# Fitting a nanobody to an aromatic ridge on a beta-helix protein

Phe76 is the most distinctive residue of this site: a large aromatic side chain carried on a loop of the target, a right-handed beta helix domain-containing protein from Lysobacter. Around it lie more aromatics (Phe99, Tyr126, Trp159) and a charged patch made of Arg33, Glu52, Arg83 and Glu104. The binder is a nanobody, a single antibody domain that makes contact mainly through three loops, CDR1 to CDR3.

None of these binders has been made or tested; structures and binding effects alike are computed.

Target: MRILPFAGLVLTGLLLSHTAHAACDTVLPPQVRSIDAAGTYCLAANRSAPIEVRADNVELDCRGRTLSRPSDSPGFGTGVLLRGDNLTVRNCRFEGWQFSVLAEQFLNVQILNNTFIPEGPAITAYGSDRPEGDGLRVIGNRVLFYGSQNGAEQAIGIWHSPRAVLTNNVVAGFMGHAALQLDRSPDAQLTGNQLLDLNEGGSVGVELIFSPRARVVHNTVMLRRGVNAHGLSGASEATCIENILINAVHSGLEGCVVTRYNVEQINNGD

Starting nanobody: QVQLVESGGGLVQAGGSLRLSCAASGSDESFSIMGWYRQAPGKQRELVAAIISDVNTIYADSVKGRFTLSRDNAKNTVYLQMNSLKPEDTAVYYCNVGDVDEYWGQGTQVTVSS

Modelled complex:
């Protein structure tokens, strides 16, 4: 057995087969506004055109590239629109969008490891009310608010999507009503989220509306002092374990039927 | 081919009310986002209110509590009820609908006299 053929093949294959090419079927040109066929798509450059996904079984990997709201699009522009089944958007930066990611009429959508510098809601998802779940996963995203928030009511808002998974997301500097809001989305898993430096006038860290039996585990909610600051609002039958709540002066954890190792701290401001 | 027909503007005294409507025609498509922007003379166009997917409503801070947005999907129409109007609400109000593509109405003048 000759070692040179193995060493040469392995070395050539590893070096030539492609740190740059392995994960992407198609590089999406900067001006193309839609994905109309199944496959894995990636960005090679920053862009200012939005992307509408019009097919099932699509993965968009921006590879750290930025989607910026076009300067000539002052209206409701959406950075990425997801309609369909088995869709993933990952590793994207969204800057200046009124609605950065909108997902509707879907099954099995993953929104993974994106960075948002939005002027409105970063993620809006409207599911189909399937009792077994719509397969929505919002994981590892960073939502960073600077300047105007155009009256956004939520940084991340989820409707009609049972069993949604929101894990390891960061929302910082949001001044609207709720950093995370789930409506008609029972049995959610909210794990390891960091909701930081929230609003001066009475924000909610997590608001649950007709969304019973959430698991709320390992989350951190830090609010600026305010009269109506809520850590967790509207929960029913929730499991609340090892959460850290700072300055939830109106209420900390409401509607938990299981509580274990939660830390609540009110800073006196003095 | 999408056409937006705005109505309901006009002249009103401070403290009064107006109701704007915007009917979309020329498409069977339901729009994910419907709402209103406004532009006063010499100023940039600003968001007034938007409704997303029938569930998420956004209002500019300057109009919260005074304006109410609603939509009628059967008529593909969005409405803006404007109460307690102030002179600073004077502007051309533009209907805006869409998702990744956006469509604009031609604008309707609202004038609030003190």
């Amino acid at each position: 057995m000759r070692i040179l053929p193995f060493a040469g093949l392995v070395l050539t294959g590893l070096l030539l087969s492609h740190t740059a090419h392995a994960a992407c079927d198609t590089v999406l040109p900067p001006q193309v506004r839609s994905i109309d066929a199944a496959g894995t798509y990636c960005l090679a450059a920053n862009r200012s055109a939005p992307i509408e996904v019009r097919a099932d079984n699509v993965e968009l990997d921006c590879r750290g590239r930025t989607l910026s709201r076009p300067s000539d699009s002052p209206g409701f522009g959406t950075g990425v629109l997801l309609r369909g089944d088995n869709l993933t958007v990952r590793n994207c930066r969204f800057e200046g969008w009124q609605f950065s990611v909108l997902a509707e009429q879907f099954l099995n959508v993953q929104i993974l490891n994106n960075t948002f510098i939005p002027e409105g809601p970063a993620i809006t998802a409207y599911g189909s009310d399937r009792p077994e779940g719509d397969g929505l996963r919002v994981i590892g995203n960073r939502v960073l608010f600077y300047g105007s928030q155009n009256g956004a009511e939520q940084a991340i808002g989820i409707w009609h999507s049972p069993r949604a998974v929101l894990t390891n997301n960061v929302v910082a500097g949001f001044m609207g009503h709720a950093a995370l809001q789930l409506d008609r989305s029972p049995d959610a898993q909210l794990t390891g989220n960091q909701l930081l430096d929230l609003n001066e006038g009475g924000s909610v860290g997590v608001e649950l509306i007709f969304s019973p039996r959430a698991r709320v585990v390992h989350n951190t909610v830090m609010l600026r002092r305010g009269v109506n600051a809520h850590g967790l609002s509207g929960a029913s039958e929730a499991t609340c374990i090892e959460n850290i709540l700072i300055n939830a002066v109106h209420s900390g954890l409401e509607g938990c039927v299981v509580t274990r190792y939660n830390v609540e701290q009110i800073n006196n401001g003095d | 081919q999408v056409q937006l027909v705005e109505s309901g503007g006009g002249l009103v005294q401070a403290g009064g009310s107006l109701r704007l409507s915007c009917a979309a025609s020329g498409s069977d498509e339901s729009f994910s986002i419907m709402g209103w922007y406004r532009q006063a003379p010499g100023k940039q166009r600003e968001l007034v209110a938007a409704i997303i997917s029938d569930v998420n409503t956004i209002y500019a801070d300057s109009v919260k509590g005074r304006f109410t947005l609603s939509r009628d999907n059967a008529k593909n129409t969005v409405y803006l009820q404007m109460n307690s109007l102030k002179p600073e609400d004077t502007a051309v109000y533009y209907c805006n609908v869409g998702d990744v593509d956006e469509y604009w109405g031609q604008g309707t003048q609202v004038t609030v006299s003190s």

Both chains are numbered sequentially as shown, not by an antibody scheme. In the starting model, the binder's Ile33, Tyr37, Leu47, Ala50 and Asn96 all pack against the target's Phe76, while its Asp99 and Asp101 form salt bridges with the target's Arg83 and Arg33. Each mutant below is compared with the template, the best-scoring design so far. A mutant that scores above the template replaces it; otherwise the template stays.

## Valine in place of Ile52, glutamine in place of Asn56

Both mutations fall in CDR2. In the template, Ile52 packs against the target's Phe99 and Leu102, and Asn56 rests on its Trp159. The double mutant scores above the template, so both mutations are carried forward. Val52 keeps only Phe99, while Gln56 touches Pro121, Gln154 and Trp159 and hydrogen-bonds to Gln154. The longer amide probably helps by reaching a polar partner, but the pair was changed together, so the credit remains shared.

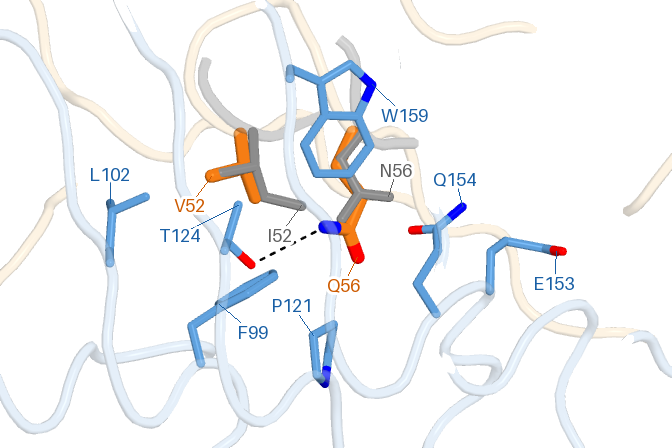
Valine in place of Ile52 and glutamine in place of Asn56, with old side chains gray, new ones orange and target residues, including Phe99, Gln154 and Trp159, blue. Only one of the repeated predictions is pictured each time, with dashes for its possible hydrogen bonds; some don't hold up in repeat predictions, and the text doesn't count them.

## Tyrosine in place of Thr57, arginine in place of Val100

Thr57, in CDR2, only grazes the target's Glu153. Val100, in CDR3, packs on Pro50, Glu52 and Leu81, and its backbone hydrogen-bonds to Arg33. This mutant scores far below the template. Tyr57 finds no lasting contact. Arg100 gains a salt bridge with Glu52, yet the neighboring Asp101 loses its own with Arg33, and Asp99 loses contacts with Thr78 and Leu81. A long, charged side chain seems a poor substitute for a compact greasy one here, though the two mutations are not separated.

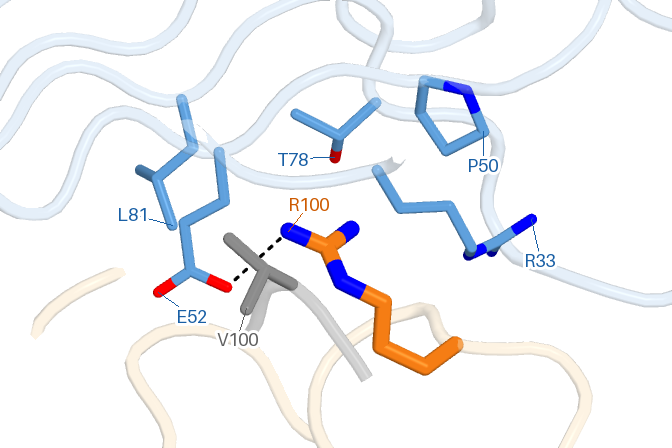
Arginine in place of Val100, with the old binder laid onto the new pose, near the target's Arg33, Pro50, Glu52, Thr78 and Leu81.

## Asparagine in place of Ser53, phenylalanine in place of Val97

Ser53, in CDR2, hydrogen-bonds to the target's Glu104; Val97, in CDR3, hardly meets Phe76. The mutant scores about level with the template, which therefore stays. Asn53 keeps the hydrogen bond and adds packing on Tyr126, while Phe97 makes no steady contact. One small polar side chain has replaced another, which may be why so little changes.

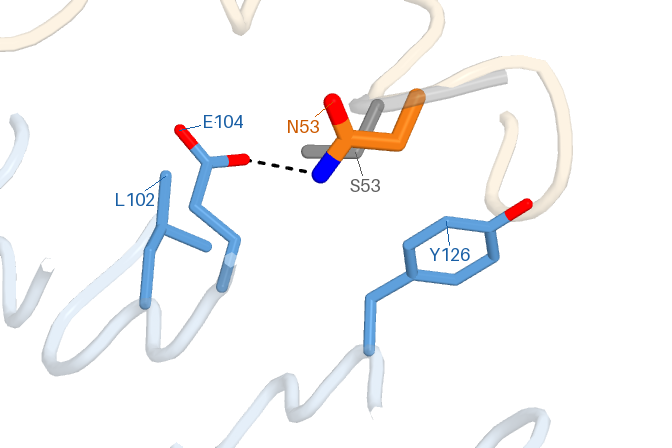
Asparagine in place of Ser53, near the target's Leu102, Glu104 and Tyr126.

## Aspartate in place of Gly98

Gly98 sits in CDR3 and has no steady contact with the target. With aspartate there, the mutant scores below the template. Asp98 does make contacts of its own, packing on Phe76 and hydrogen-bonding to the backbone of Gly77. Elsewhere, though, Asn96 loses its hydrogen bond to the backbone of Phe76, and Asp99 loses its backbone pairing with Thr78. Giving glycine a side chain probably disturbs the loop more than the new contacts repay.

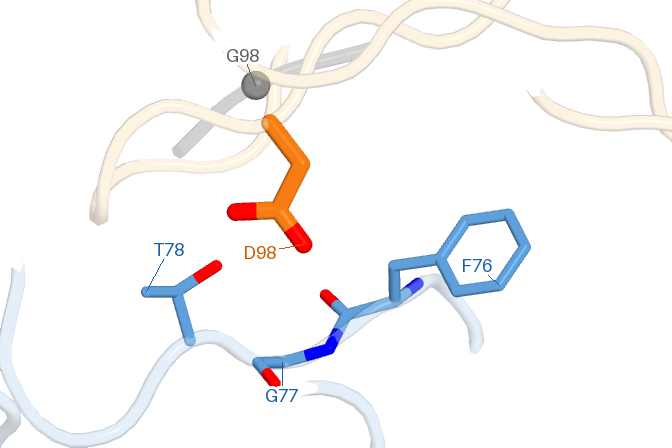
Aspartate in place of Gly98, near the target's Phe76, Gly77 and Thr78.

## Alanine in place of Thr57, phenylalanine in place of Ile58

These CDR2 neighbors differ in reach: Thr57 barely meets the target's Glu153, whereas Ile58 packs on Phe99 and Pro121. The predicted result falls below the template. Ala57 touches nothing steadily. Phe58 keeps both of Ile58's partners and adds Glu153, but Gln56 loses its hydrogen bond to Gln154. The larger aromatic ring may crowd its neighbors, although this double mutant cannot show which mutation is to blame.

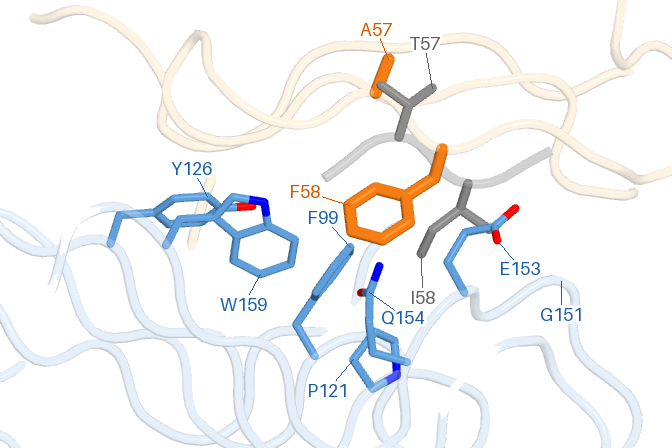
Phenylalanine in place of Ile58 and alanine in place of Thr57, near the target's Phe99, Pro121, Glu153 and Trp159.

## Serine in place of Gly98

The CDR3 glycine is changed again, this time to a small, uncharged residue; as before, Gly98 itself has no steady contact to lose. The mutant scores below the template. Ser98 makes no steady contact either, while the adjacent Asp99 loses its backbone pairing with Thr78 and its packing on Leu81. Since serine and aspartate both score lower, the likely problem is having any side chain at this point, not charge alone.

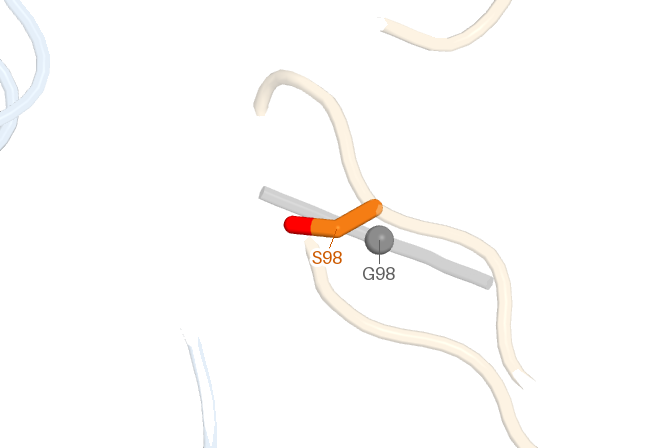
Serine in place of Gly98, with no target residue close enough to be drawn.

## Proline in place of Ser32, isoleucine in place of Val55

Ser32, in CDR1, hydrogen-bonds to the target's Arg83 and Glu104. Val55, in CDR2, packs on Tyr126 and Trp159. Together the two mutations score below the template. Ile55 retains both aromatic partners, but Pro32 only packs on Leu102, and Asp99 loses its salt bridge with Arg83. The loss of serine's polar contacts is a plausible cause, though not an isolated one.

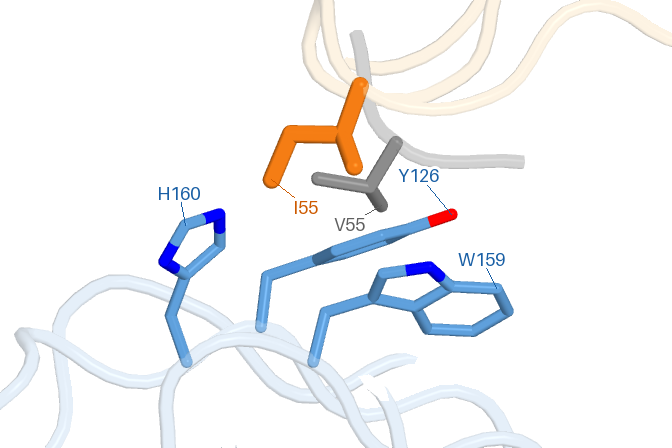
Isoleucine in place of Val55, near the target's Tyr126, Trp159 and His160.

## Valine in place of Ile58

Ile58 packs on the target's Phe99 and Pro121, and valine is slightly smaller. The mutant scores about the same as the template, which is kept. Val58 holds both contacts, and nearby Ala50 and Ser53 gain packing on Phe99 and Tyr126. Either compact, branched hydrophobic residue appears to suit this spot.

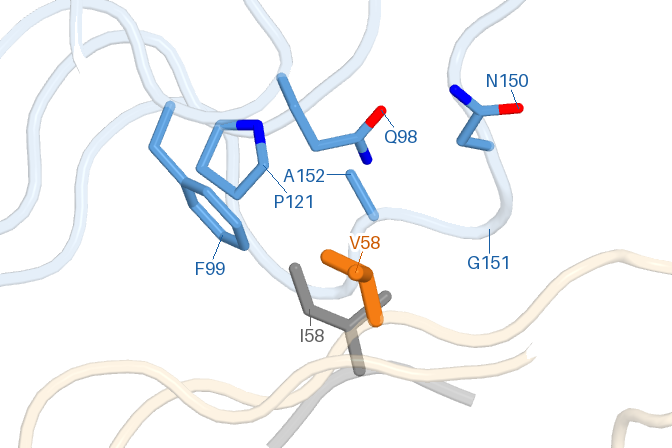
Valine in place of Ile58, near the target's Phe99, Pro121 and Gly151.

## Phenylalanine in place of Ile33

Ile33, in CDR1, packs on the target's Phe76 and Phe99. Its aromatic replacement scores below the template. Phe33 touches the same two residues, while Asp99 loses its backbone pairing with Thr78. The listed contacts do not fully explain the drop; the extra bulk may fit less well.

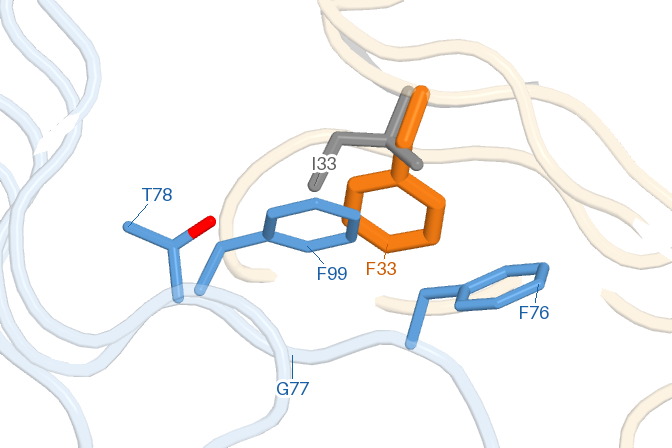
Phenylalanine in place of Ile33, near the target's Phe76, Gly77, Thr78 and Phe99.

## Tryptophan in place of Gln56

Gln56 now packs on the target's Pro121, Gln154 and Trp159 and hydrogen-bonds to Gln154. The tryptophan mutant scores below the template. Trp56 packs more widely, on Phe99, Pro121, Thr124, Gln154 and Trp159, but the hydrogen bond to Gln154 is gone. Extra aromatic surface apparently does not make up for the lost polar contact.

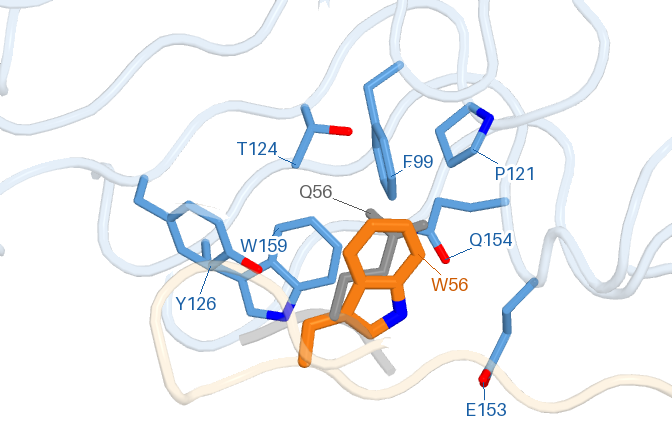
Tryptophan in place of Gln56, near the target's Phe99, Pro121, Thr124, Gln154 and Trp159.

## Glutamate in place of Ser32

Ser32 hydrogen-bonds to both Arg83 and Glu104 of the target, a pair of opposite charges. The glutamate mutant scores far below the template. Glu32 forms a salt bridge with Arg83 but also sits close to Glu104. Repulsion between the two negative charges probably outweighs the attraction.

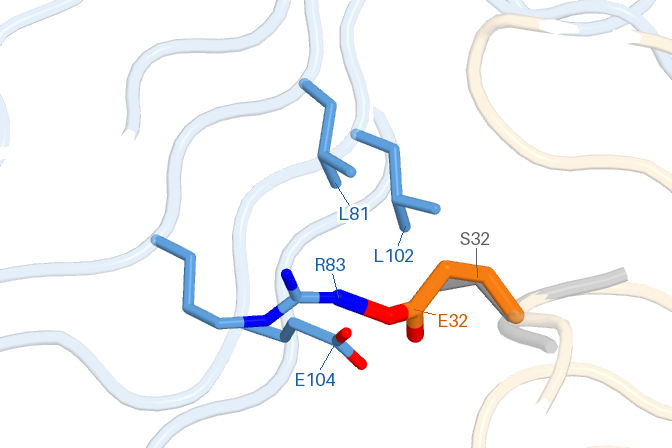
Glutamate in place of Ser32, near the target's Leu81, Arg83, Leu102 and Glu104.

## Asparagine in place of Asp99

Asp99, in CDR3, forms a salt bridge with the target's Arg83, packs on Leu81 and pairs through its backbone with Thr78, yet its negative charge lies close to Glu52. The asparagine mutant scores above the template and becomes the new one. Asn99 still packs on Leu81 and hydrogen-bonds to Arg83. The backbone pairing with Thr78 is lost, so its loss need not be harmful in itself. Removing the charge probably relieves repulsion from Glu52 while keeping a polar link to Arg83.

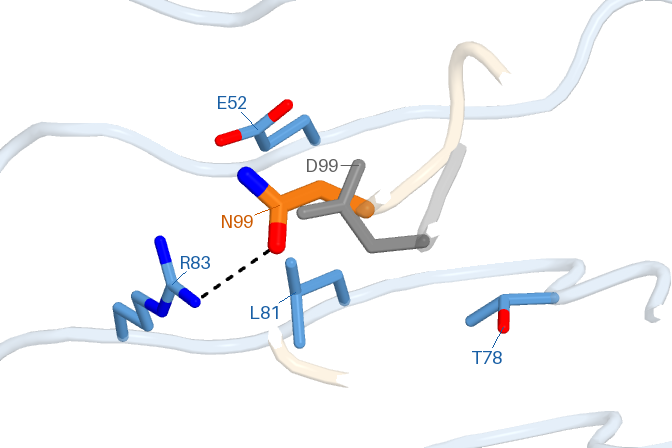
Asparagine in place of Asp99, near the target's Glu52, Thr78, Leu81 and Arg83.

## Phenylalanine in place of Val52

In the new template, Val52 packs on the target's Phe99, Leu102 and Tyr126. Phenylalanine at this CDR2 position scores below it. Phe52 packs on Leu102, Glu104 and Thr124 but gives up both aromatic partners, and Gln56 loses a hydrogen bond to Tyr126. The ring is probably too large for the space valine fills.

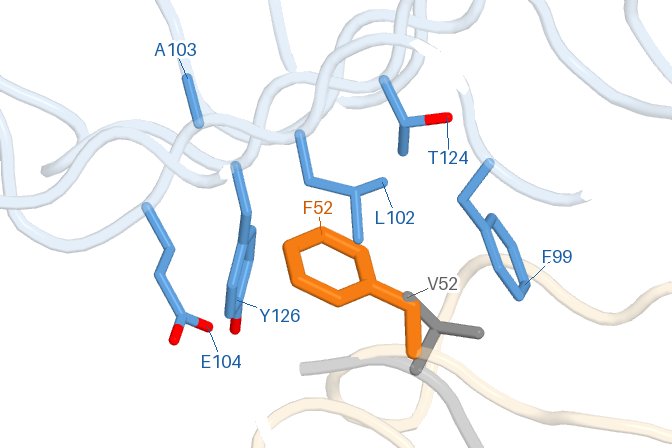
Phenylalanine in place of Val52, near the target's Phe99, Leu102, Glu104, Thr124 and Tyr126.

## Isoleucine in place of Val52

The same valine, with the same three partners, is now exchanged for the residue the starting design had. The mutant scores about level with the template, which stays. Ile52 keeps all three contacts, though Tyr37, Leu47 and Ala50 lose packing on Phe76. Valine and isoleucine look interchangeable here, which hints that Gln56 contributed more than Val52 to the first double mutant.

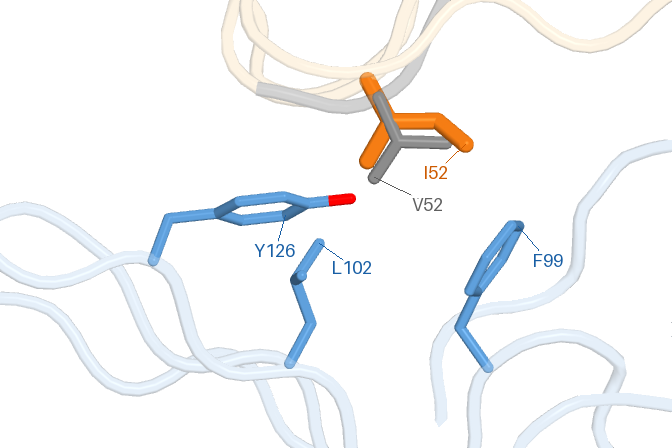
Isoleucine in place of Val52, near the target's Phe99, Leu102 and Tyr126.

## Alanine in place of Val100

Val100 packs on the target's Pro50, Glu52 and Thr78. Trimmed to alanine, the mutant scores below the template. Ala100 touches only Glu52. The likely reason is lost hydrophobic surface.

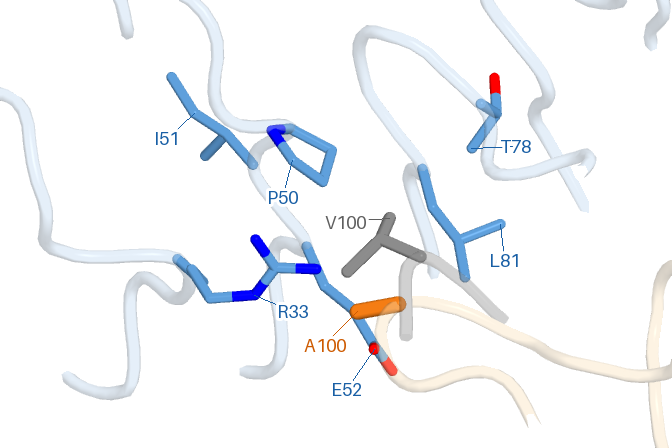
Alanine in place of Val100, near the target's Arg33, Pro50, Glu52 and Thr78.

## Isoleucine in place of Asn99

Asn99 packs on the target's Leu81 and hydrogen-bonds to Arg83. The isoleucine mutant scores far below the template. Ile99 still packs on Leu81 but cannot hydrogen-bond through its side chain, leaving Arg83 without that partner, the probable cause of the fall.

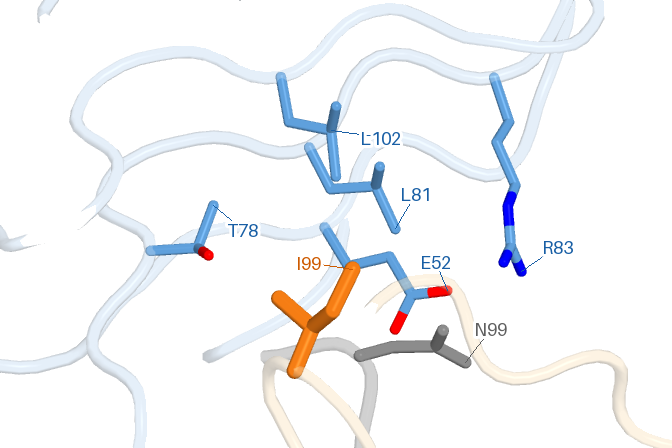
Isoleucine in place of Asn99, near the target's Glu52, Leu81, Arg83 and Leu102.

## The best design

The best design carries three mutations: valine in place of Ile52, glutamine in place of Asn56 and asparagine in place of Asp99. It scores far above the starting nanobody, and its modelled interface is held with moderate confidence.

Best design: QVQLVESGGGLVQAGGSLRLSCAASGSDESFSIMGWYRQAPGKQRELVAAIVSDVQTIYADSVKGRFTLSRDNAKNTVYLQMNSLKPEDTAVYYCNVGNVDEYWGQGTQVTVSS

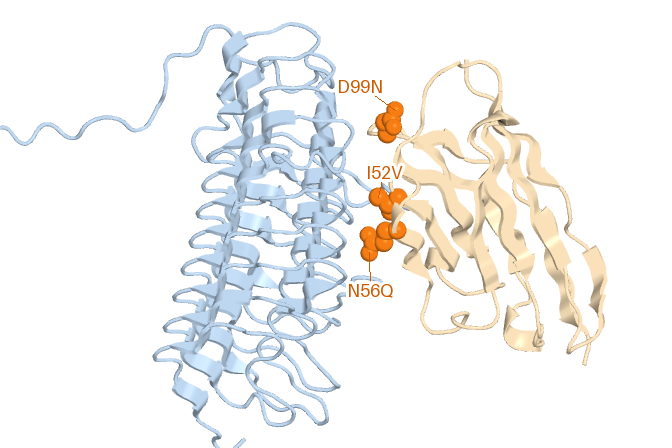
The whole complex, with the target pale blue, the binder pale orange and the side chains that differ from the start shown as orange spheres.

## What this target wants from a binder

The predictions favor compact hydrophobic side chains facing the target's aromatics: isoleucine at 33, and valine or isoleucine at 52 and 58. Phenylalanine scores lower at 33 and 52, and also at 58, where a second mutation clouds the reading. Position 100 favors valine; alanine is too small, and arginine fares badly in a double mutant.

Beside the charged patch, neutral polar groups do best. Asparagine at 99 suits Arg83 with Glu52 nearby, better than aspartate and far better than isoleucine. Serine at 32 suits the Arg83 and Glu104 pair, where glutamate is strongly disfavored. At 53, serine and asparagine seem equally acceptable. Glutamine at 56 is favored over tryptophan, and probably over asparagine.

Gly98 touches little but is best left without a side chain. Tyr37, Leu47, Lys64, Asn96, Asp101, Glu102 and Trp104 also line the modelled interface; they were never varied, so their value rests on contacts alone. Above all, avoid placing negative charge near Glu52 or Glu104, and do not count contacts gained as proof of a better fit.